# Redesigning a minibinder against a Shewanella lipoprotein

The target is a lipoprotein from Shewanella, possibly a single domain of it.

Target sequence: MFRYLFLISMLLLSSCASVDKTSVKLSSATINKVSYIKNSDGVFEFSFDYVIDNFLSVKNIYFCSVHVLAIGGKTIMSPIEGESSACIIDTFSGKAKVNWTAKGDVNSDLTVQYFIAIYQKESKDLSQSIANSQLAKLEI

Starting binder, a 93-residue minibinder: LKQGELLTRRVYADSVEEALEKAKKAALQEIADNSKADIKNAKIDVSFEKIDDDEEELIIKVEIAGERFEIFIDAMKDKGSDRYFADLIIYKV

Every structure, contact and effect described here is the expectation of a structure prediction model, not a measurement, and real binding may differ.

## T8P/R9I/R10M

This mutant carries three neighboring replacements on the binder's first strand: T8P, R9I and R10M. It outperforms the starting design in silico and becomes the incumbent. T8 touches target F115 and hydrogen-bonds with Y119, S129 and N132. P8 gives up the side-chain hydrogen bonds but keeps a backbone pairing with S129, and it covers H67, F115, A117, Y119, S129 and N132. I9 still rests on Q128, without R9's hydrogen bond to it or its contact with L126. M10 keeps R10's contact with F63 and backbone pairing with S127, and adds Y119. Nonpolar side chains probably suit this partly greasy surface better, though the three effects can't be separated.

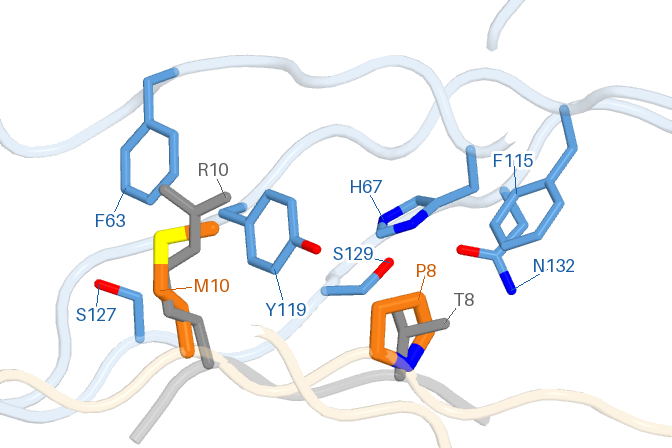
Close-up of T8P and R10M beside target residues F63, H67, F115, Y119, S127, S129 and N132, with old side chains gray, new ones orange and the target's blue. Dashes in these pictures mark polar contacts in a single prediction; some don't hold up in repeat predictions, and the text doesn't count them.

## M10Y/E70H/I89T

The next mutant combines M10Y on strand 1, E70H on strand 4 and I89T on strand 5. Its predicted binding is weaker, so the incumbent stays. Y10 reproduces M10's contacts with F63, Y119 and S127, and H70 grazes T75 and I76 just as E70 does. The clearest local loss is at 89, where isoleucine rests on H67 and threonine only brushes it. The binder also shifts on the target. The smaller, more polar T89 may be part of the problem, but it isn't tested alone.

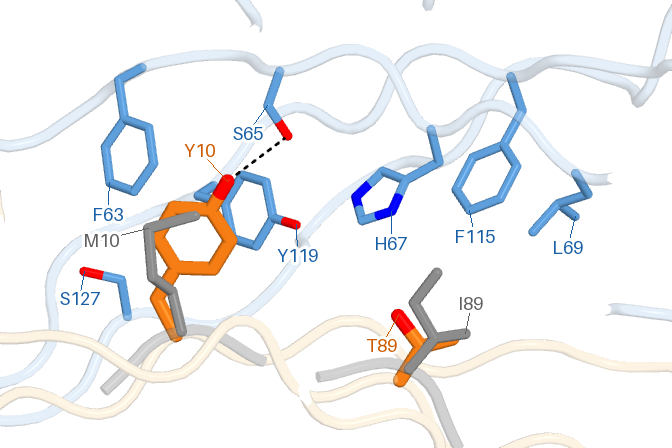
Close-up of M10Y and I89T near target residues F63, H67, L69, F115, Y119 and S127.

## Y12W/K79P

Here Y12W, on strand 1, is paired with K79P, in a loop. The mutant performs on par with the incumbent in silico and isn't carried forward. W12 keeps Y12's backbone pairing and side-chain contact with D125, and reaches S127 as well. P79 cannot carry the positive charge with which K79 forms a salt bridge to E83, so that link disappears, and the pose shifts. Either the salt bridge contributes little to predicted binding or the larger aromatic compensates for it.

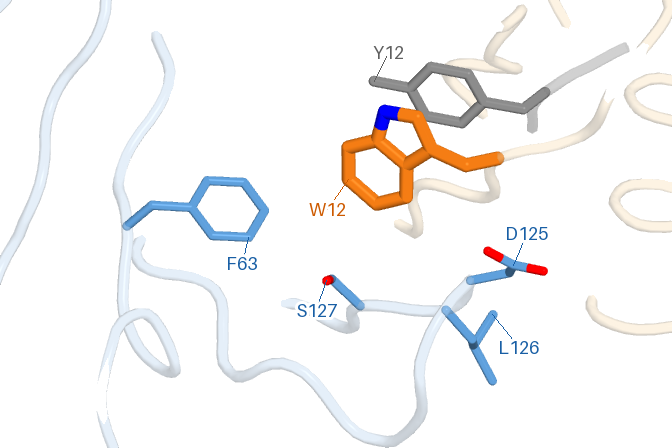
Close-up of Y12W near target residues F63, D125, L126 and S127.

## L7E/D87A

This mutant joins L7E on strand 1 to D87A on strand 5. It underperforms by a wide margin in silico, and the incumbent remains. In the incumbent, L7 lies against Q128 while D87 just grazes H67 and Y119. With both replaced, the model settles on no reliable placement, so there are no new contacts to interpret. Putting a negative charge where a nonpolar side chain sits is a plausible cause, but D87A could contribute.

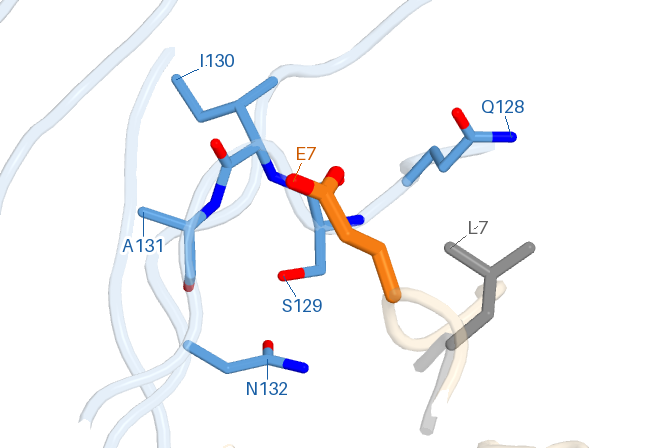
Close-up of L7E, laid onto the earlier design's pose, near target residues Q128, S129, I130, A131 and N132.

## P8E/D74Y

The replacements are P8E, on strand 1, and D74Y, on strand 4. Predicted binding is far weaker, and the incumbent stands. P8 covers H67, F115, A117, Y119, S129 and N132, whereas D74 sits near E81, a residue of the same charge. Again the model gives no trustworthy placement. Glutamate brings charge to a patch that includes F115 and A117, which likely hurts. D74Y removes a like-charge neighbor, yet its own effect is unknown.

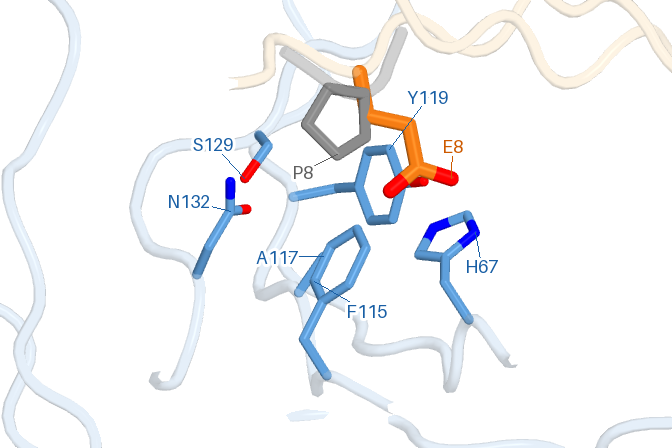
Close-up of P8E, laid onto the earlier design's pose, near target residues H67, F115, A117, Y119, S129 and N132.

## M10K/D74A/V93A

Three replacements come together: M10K on strand 1, D74A on strand 4 and V93A in the C-terminal loop. In silico the mutant matches the incumbent, which is retained. K10 holds on to F63 and the backbone pairing with S127 but loses Y119. A74 no longer places a negative charge near E81, and A93 loses V93's contact with I76. The pose moves somewhat. Relief of the like-charge pair may balance the lost contacts, though the combination can't show this.

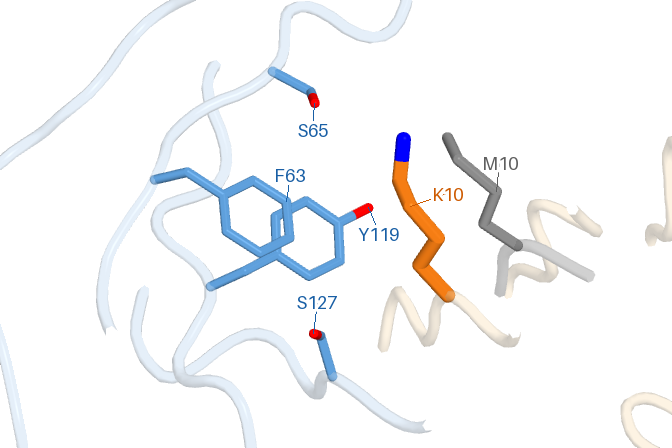
Close-up of M10K near target residues F63, S65, Y119 and S127.

## A26V/I89L

A26V lies on helix 1 and I89L on strand 5. Together they outperform the incumbent in silico, and this mutant takes its place. Neither A26 nor V26 has a steady target contact. I89 rests on H67, while L89 makes only marginal contact with L69, P79 and F115. Elsewhere, F72 loses M77, and R83 no longer sits near the like-charged K124. These modest changes don't clearly explain the gain, and the two replacements can't be ranked against each other.

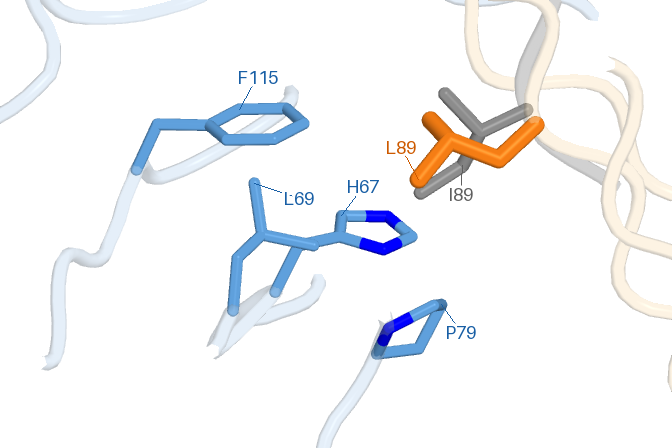
Close-up of I89L near target residues H67, L69, P79 and F115.

## P8S/I9R

Both replacements, P8S and I9R, fall on strand 1. The mutant underperforms the incumbent heavily in silico and is dropped. S8 hydrogen-bonds with Y119 and keeps the backbone pairing with S129, but its side chain touches only Y119 of the six residues P8 covers. R9 gains a hydrogen bond to Q128 and contact with L126. L7, meanwhile, loses Q128. Serine is probably too small and polar to replace proline's nonpolar cover, although R9 may share the blame.

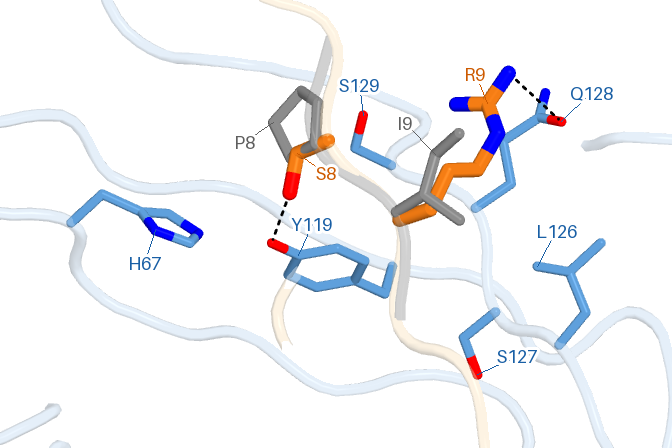
Close-up of P8S and I9R, with the old binder laid onto the new pose, near target residues H67, Y119, L126, S127, Q128 and S129.

## L6F/L89A

L6F sits on strand 1 and L89A on strand 5. This mutant's predicted binding is weaker, leaving the incumbent in place. F6 gains L69 and loses L135, while keeping M77, F115 and the backbone hydrogen bond to N132. A89 loses L89's light contacts with L69, P79 and F115. Further off, P8 loses H67, F72 loses T75 and Y91 loses I76. Alanine offers less nonpolar surface than leucine, a possible reason, but the pair leaves it unproven.

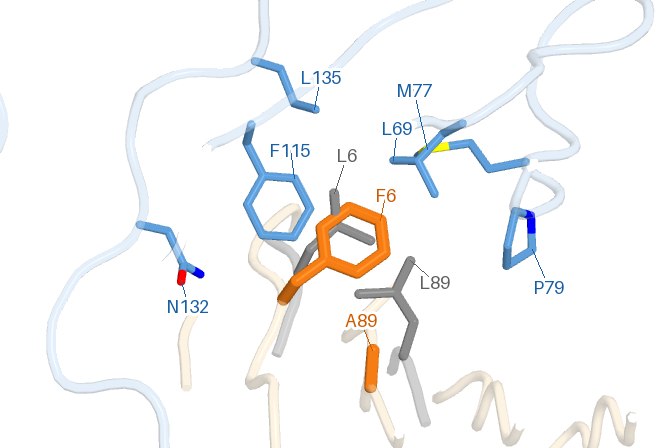
Close-up of L6F and L89A near target residues L69, M77, P79, F115, N132 and L135.

## L7V/I9M/E70D

This mutant has L7V and I9M on strand 1 and E70D on strand 4. It shows no real change from the incumbent in silico, and the incumbent is kept. V7 loses Q128, M9 trades Q128 for light contact with Y119, L126 and S127, and D70 loses T75. As the pose shifts, Y12 gains L126 and a hydrogen bond to S127, while P8 loses H67. The new contacts may offset the lost ones; nonpolar character at 7 and 9 is preserved throughout.

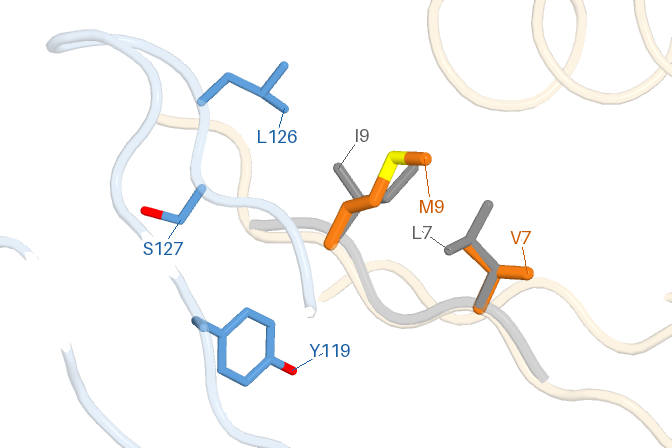
Close-up of L7V and I9M, with the old binder laid onto the new pose, near target residues Y119, L126 and S127.

## P8S/V93I

P8S returns, now with V93I in the C-terminal loop. Predicted binding is much weaker, and the incumbent holds. I93 touches I76 just as V93 does, which makes S8 the stronger suspect. As before, S8 hydrogen-bonds with Y119 and keeps the backbone pairing with S129, but loses side-chain contact with H67, F115, A117 and N132. E70 gains a hydrogen bond to the backbone of I76. Added polar contacts apparently don't repay the loss of P8's nonpolar cover.

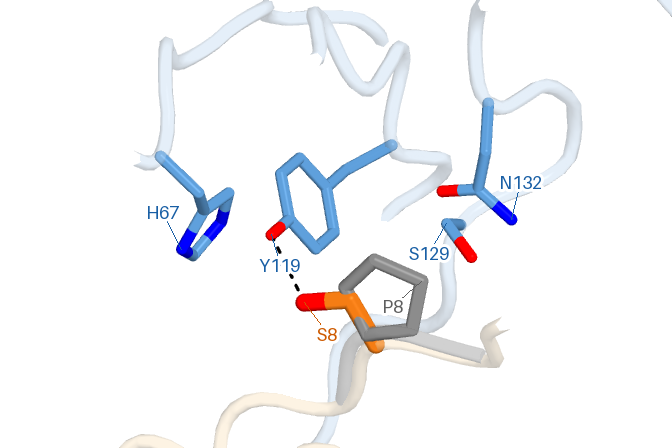
Close-up of P8S, with the old binder laid onto the new pose, near target residues H67, Y119, S129 and N132.

## L7D/E70D/L89Y

The replacements are L7D on strand 1, E70D on strand 4 and L89Y on strand 5. In silico the mutant falls far short of the incumbent, which stays. D7 loses Q128, and D70 exchanges T75 for a light touch on I76. Y89 looks richer locally, with a hydrogen bond to H67 and contact with H67, P79 and F115. But the pose shifts, and P8 loses H67, A117 and its backbone pairing with S129. The charge at 7 may be harmful, as L7E also suggests, but bulky Y89 can't be excluded.

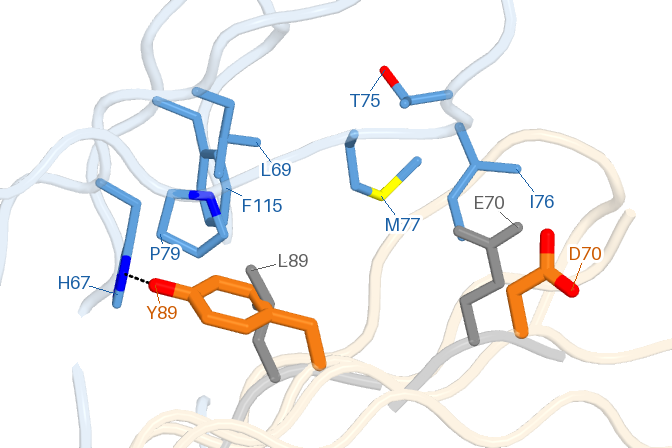
Close-up of L89Y and E70D near target residues H67, L69, T75, I76, M77, P79 and F115.

## E30L/K61A

E30L is on helix 1 and K61A on strand 3. The mutant is level with the incumbent in silico, so nothing is carried forward. E30 only skims Q128, and K61 only skims K74 and T75; both replacements end those contacts. Around them, I9 moves from Q128 to L126, and R83 hydrogen-bonds to the backbone of K124. Both side chains seem too peripheral to matter much.

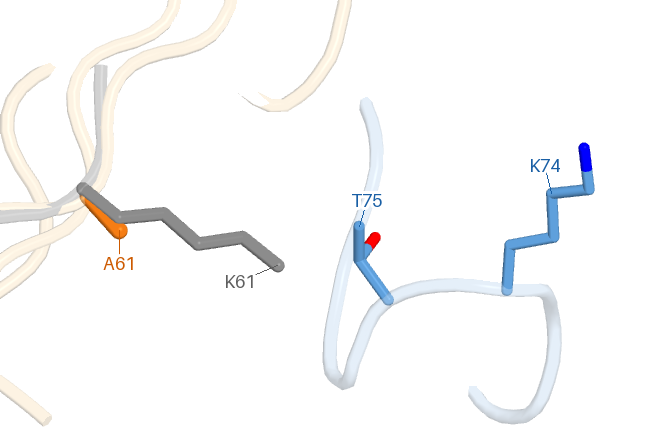
Close-up of K61A near target residues K74 and T75.

## L6S/I9H

Two strand 1 replacements, L6S and I9H, make up this mutant. It underperforms the incumbent in silico and is set aside. S6 keeps F115 and the backbone hydrogen bond to N132 but loses M77 and L135. H9 still rests on Q128, while L7 loses that residue and P8 loses A117. Small, polar serine probably leaves nonpolar target surface uncovered, though H9 may add to the loss.

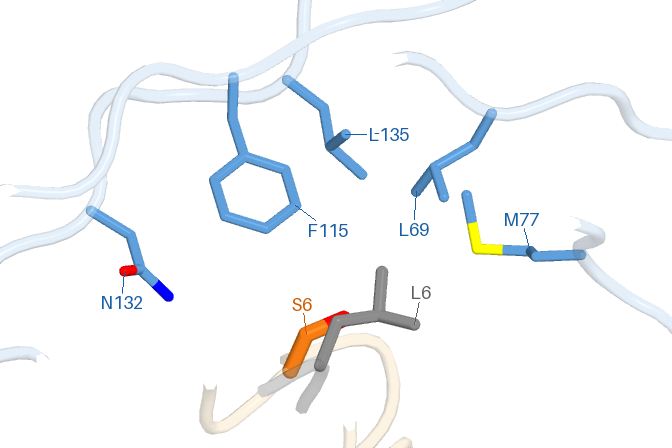
Close-up of L6S near target residues L69, M77, F115, N132 and L135.

## I9L/M10R

I9L and M10R are adjacent on strand 1. Predicted binding is essentially unchanged, and the incumbent continues. L9 keeps Q128 and adds L126. R10 preserves the backbone pairing with S127 and lies against F63, which M10 doesn't steadily touch in this incumbent. P8, however, loses H67. Leucine is chemistry much like isoleucine's, and the backbone pairing at 10 doesn't depend on a nonpolar side chain, so little net change is reasonable.

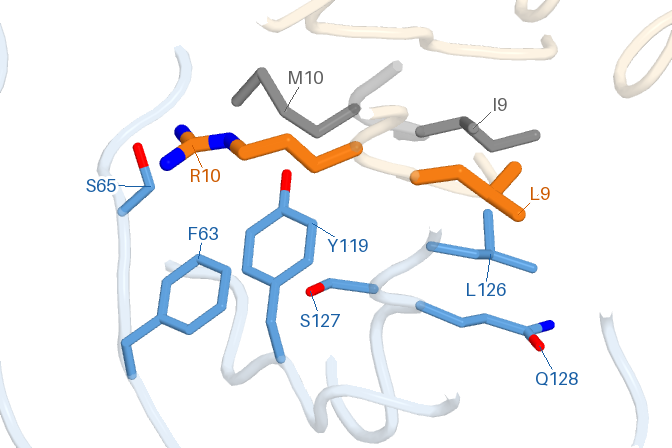
Close-up of M10R and I9L near target residues F63, S65, Y119, L126, S127 and Q128.

## L1M/L6F

L1M lies in the N-terminal loop and L6F on strand 1. The mutant outperforms the incumbent in silico and replaces it. Position 1 has no steady target contact before or after. F6 keeps F115, L135 and the backbone hydrogen bond to N132, and trades M77 for L69 and I76. The larger aromatic probably covers this nonpolar patch better, making it the likelier contributor, though L1M isn't ruled out. L6F is also in the weaker mutant with L89A, so its partners matter.

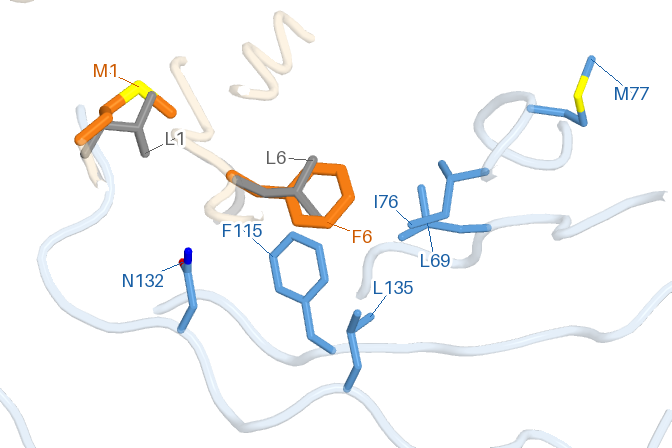
Close-up of L6F and L1M near target residues L69, I76, M77, F115, N132 and L135.

## I9G/Y12F/F72Y

This mutant combines I9G and Y12F on strand 1 with F72Y on strand 4. Its predicted binding is far weaker, and the incumbent remains. G9 has only slight contact with Y119, S127 and Q128. F12 keeps both of Y12's interactions with D125. Y72 gains a hydrogen bond to the backbone of M77 and keeps P79, but loses S78. Nearby, L7 loses Q128 and M10 loses Y119. Glycine removes the side chain at 9 and can loosen a strand, a plausible but unisolated cause.

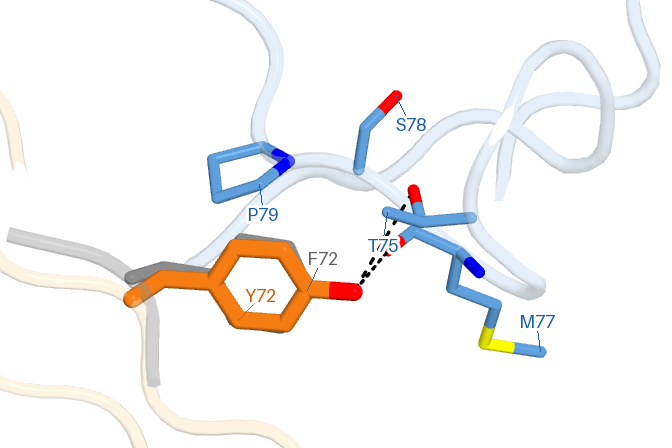
Close-up of F72Y near target residues T75, M77, S78 and P79.

## Y12W/Q29R/N34D

Y12W reappears on strand 1, now with Q29R and N34D on helix 1. The mutant neither gains nor loses appreciably in silico, and the incumbent stays. W12 keeps D125 and its backbone pairing, and adds F63 and S127. R29 hydrogen-bonds to the backbone of target V19 and lies against K21; D34 touches nothing steadily. The extra contacts bring no predicted advantage, perhaps partly because R29 and K21 carry the same charge.

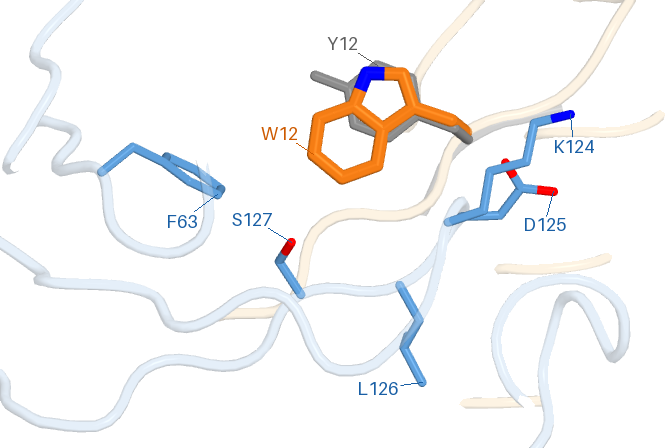
Close-up of Y12W near target residues F63, K124, D125, L126 and S127.

## P8M/E70W/D87N

The replacements are P8M on strand 1, E70W on strand 4 and D87N on strand 5. The mutant underperforms the incumbent by a large margin in silico and is not adopted. M8 keeps F115, Y119 and the backbone pairing with S129 but loses H67, A117 and N132. W70 gains firmer contact with I76, N87 loses its light touches on H67 and Y119, and the pose shifts. M8's narrower coverage may matter, but bulky W70 and N87 are confounders.

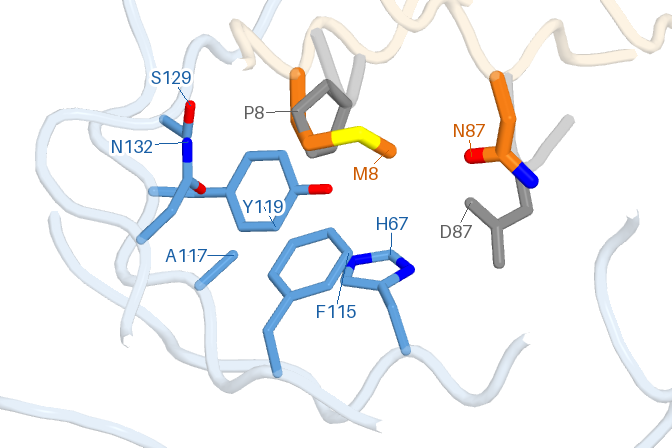
Close-up of P8M and D87N near target residues H67, F115, A117, Y119, S129 and N132.

## The best design

The overall best is the L1M/L6F mutant, which also retains T8P/R9I/R10M and A26V/I89L. Its predicted binding is far stronger than the starting design's.

Final binder sequence: MKQGEFLPIMVYADSVEEALEKAKKVALQEIADNSKADIKNAKIDVSFEKIDDDEEELIIKVEIAGERFEIFIDAMKDKGSDRYFADLLIYKV

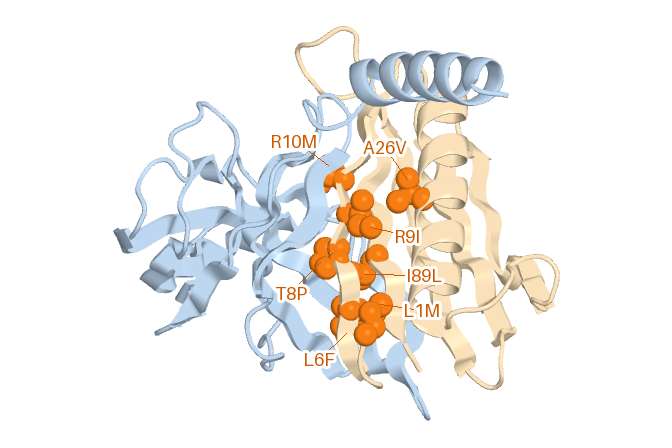
The whole final complex, with the target pale blue, the binder pale orange and the side chains that differ from the start shown as orange spheres.

## What this target wants from a binder

The predictions favor a first strand that pairs with the target's S127 and S129 through its backbone and presents mostly nonpolar side chains. Position 8 is the most sensitive: every mutant that replaces P8, whether with glutamate, serine or methionine, does far worse, and P8S does so twice with different partners. Proline's broad cover of H67, F115, A117, Y119 and N132 is worth keeping.

Position 6 favors a large nonpolar side chain, with phenylalanine in the best design and serine in a weaker one. Position 7 appears to want a nonpolar residue: valine is tolerated, while both acidic replacements occur in badly weakened mutants. At 9, leucine and methionine are acceptable stand-ins for isoleucine, whereas glycine, histidine and arginine appear only in weaker combinations. Position 10 is more permissive, since lysine and arginine cost little. At 12, tryptophan does as well as tyrosine but no better.

On strand 5, leucine at 89 is the safest choice; alanine, threonine and tyrosine all appear in weaker mutants, though never alone. Near acidic D125, the basic residues K22 and R83 form salt bridges in the final model and seem sensible to keep, but neither is tested by replacement. Above all, the predictions warn against trading nonpolar cover on strand 1 for a few new hydrogen bonds.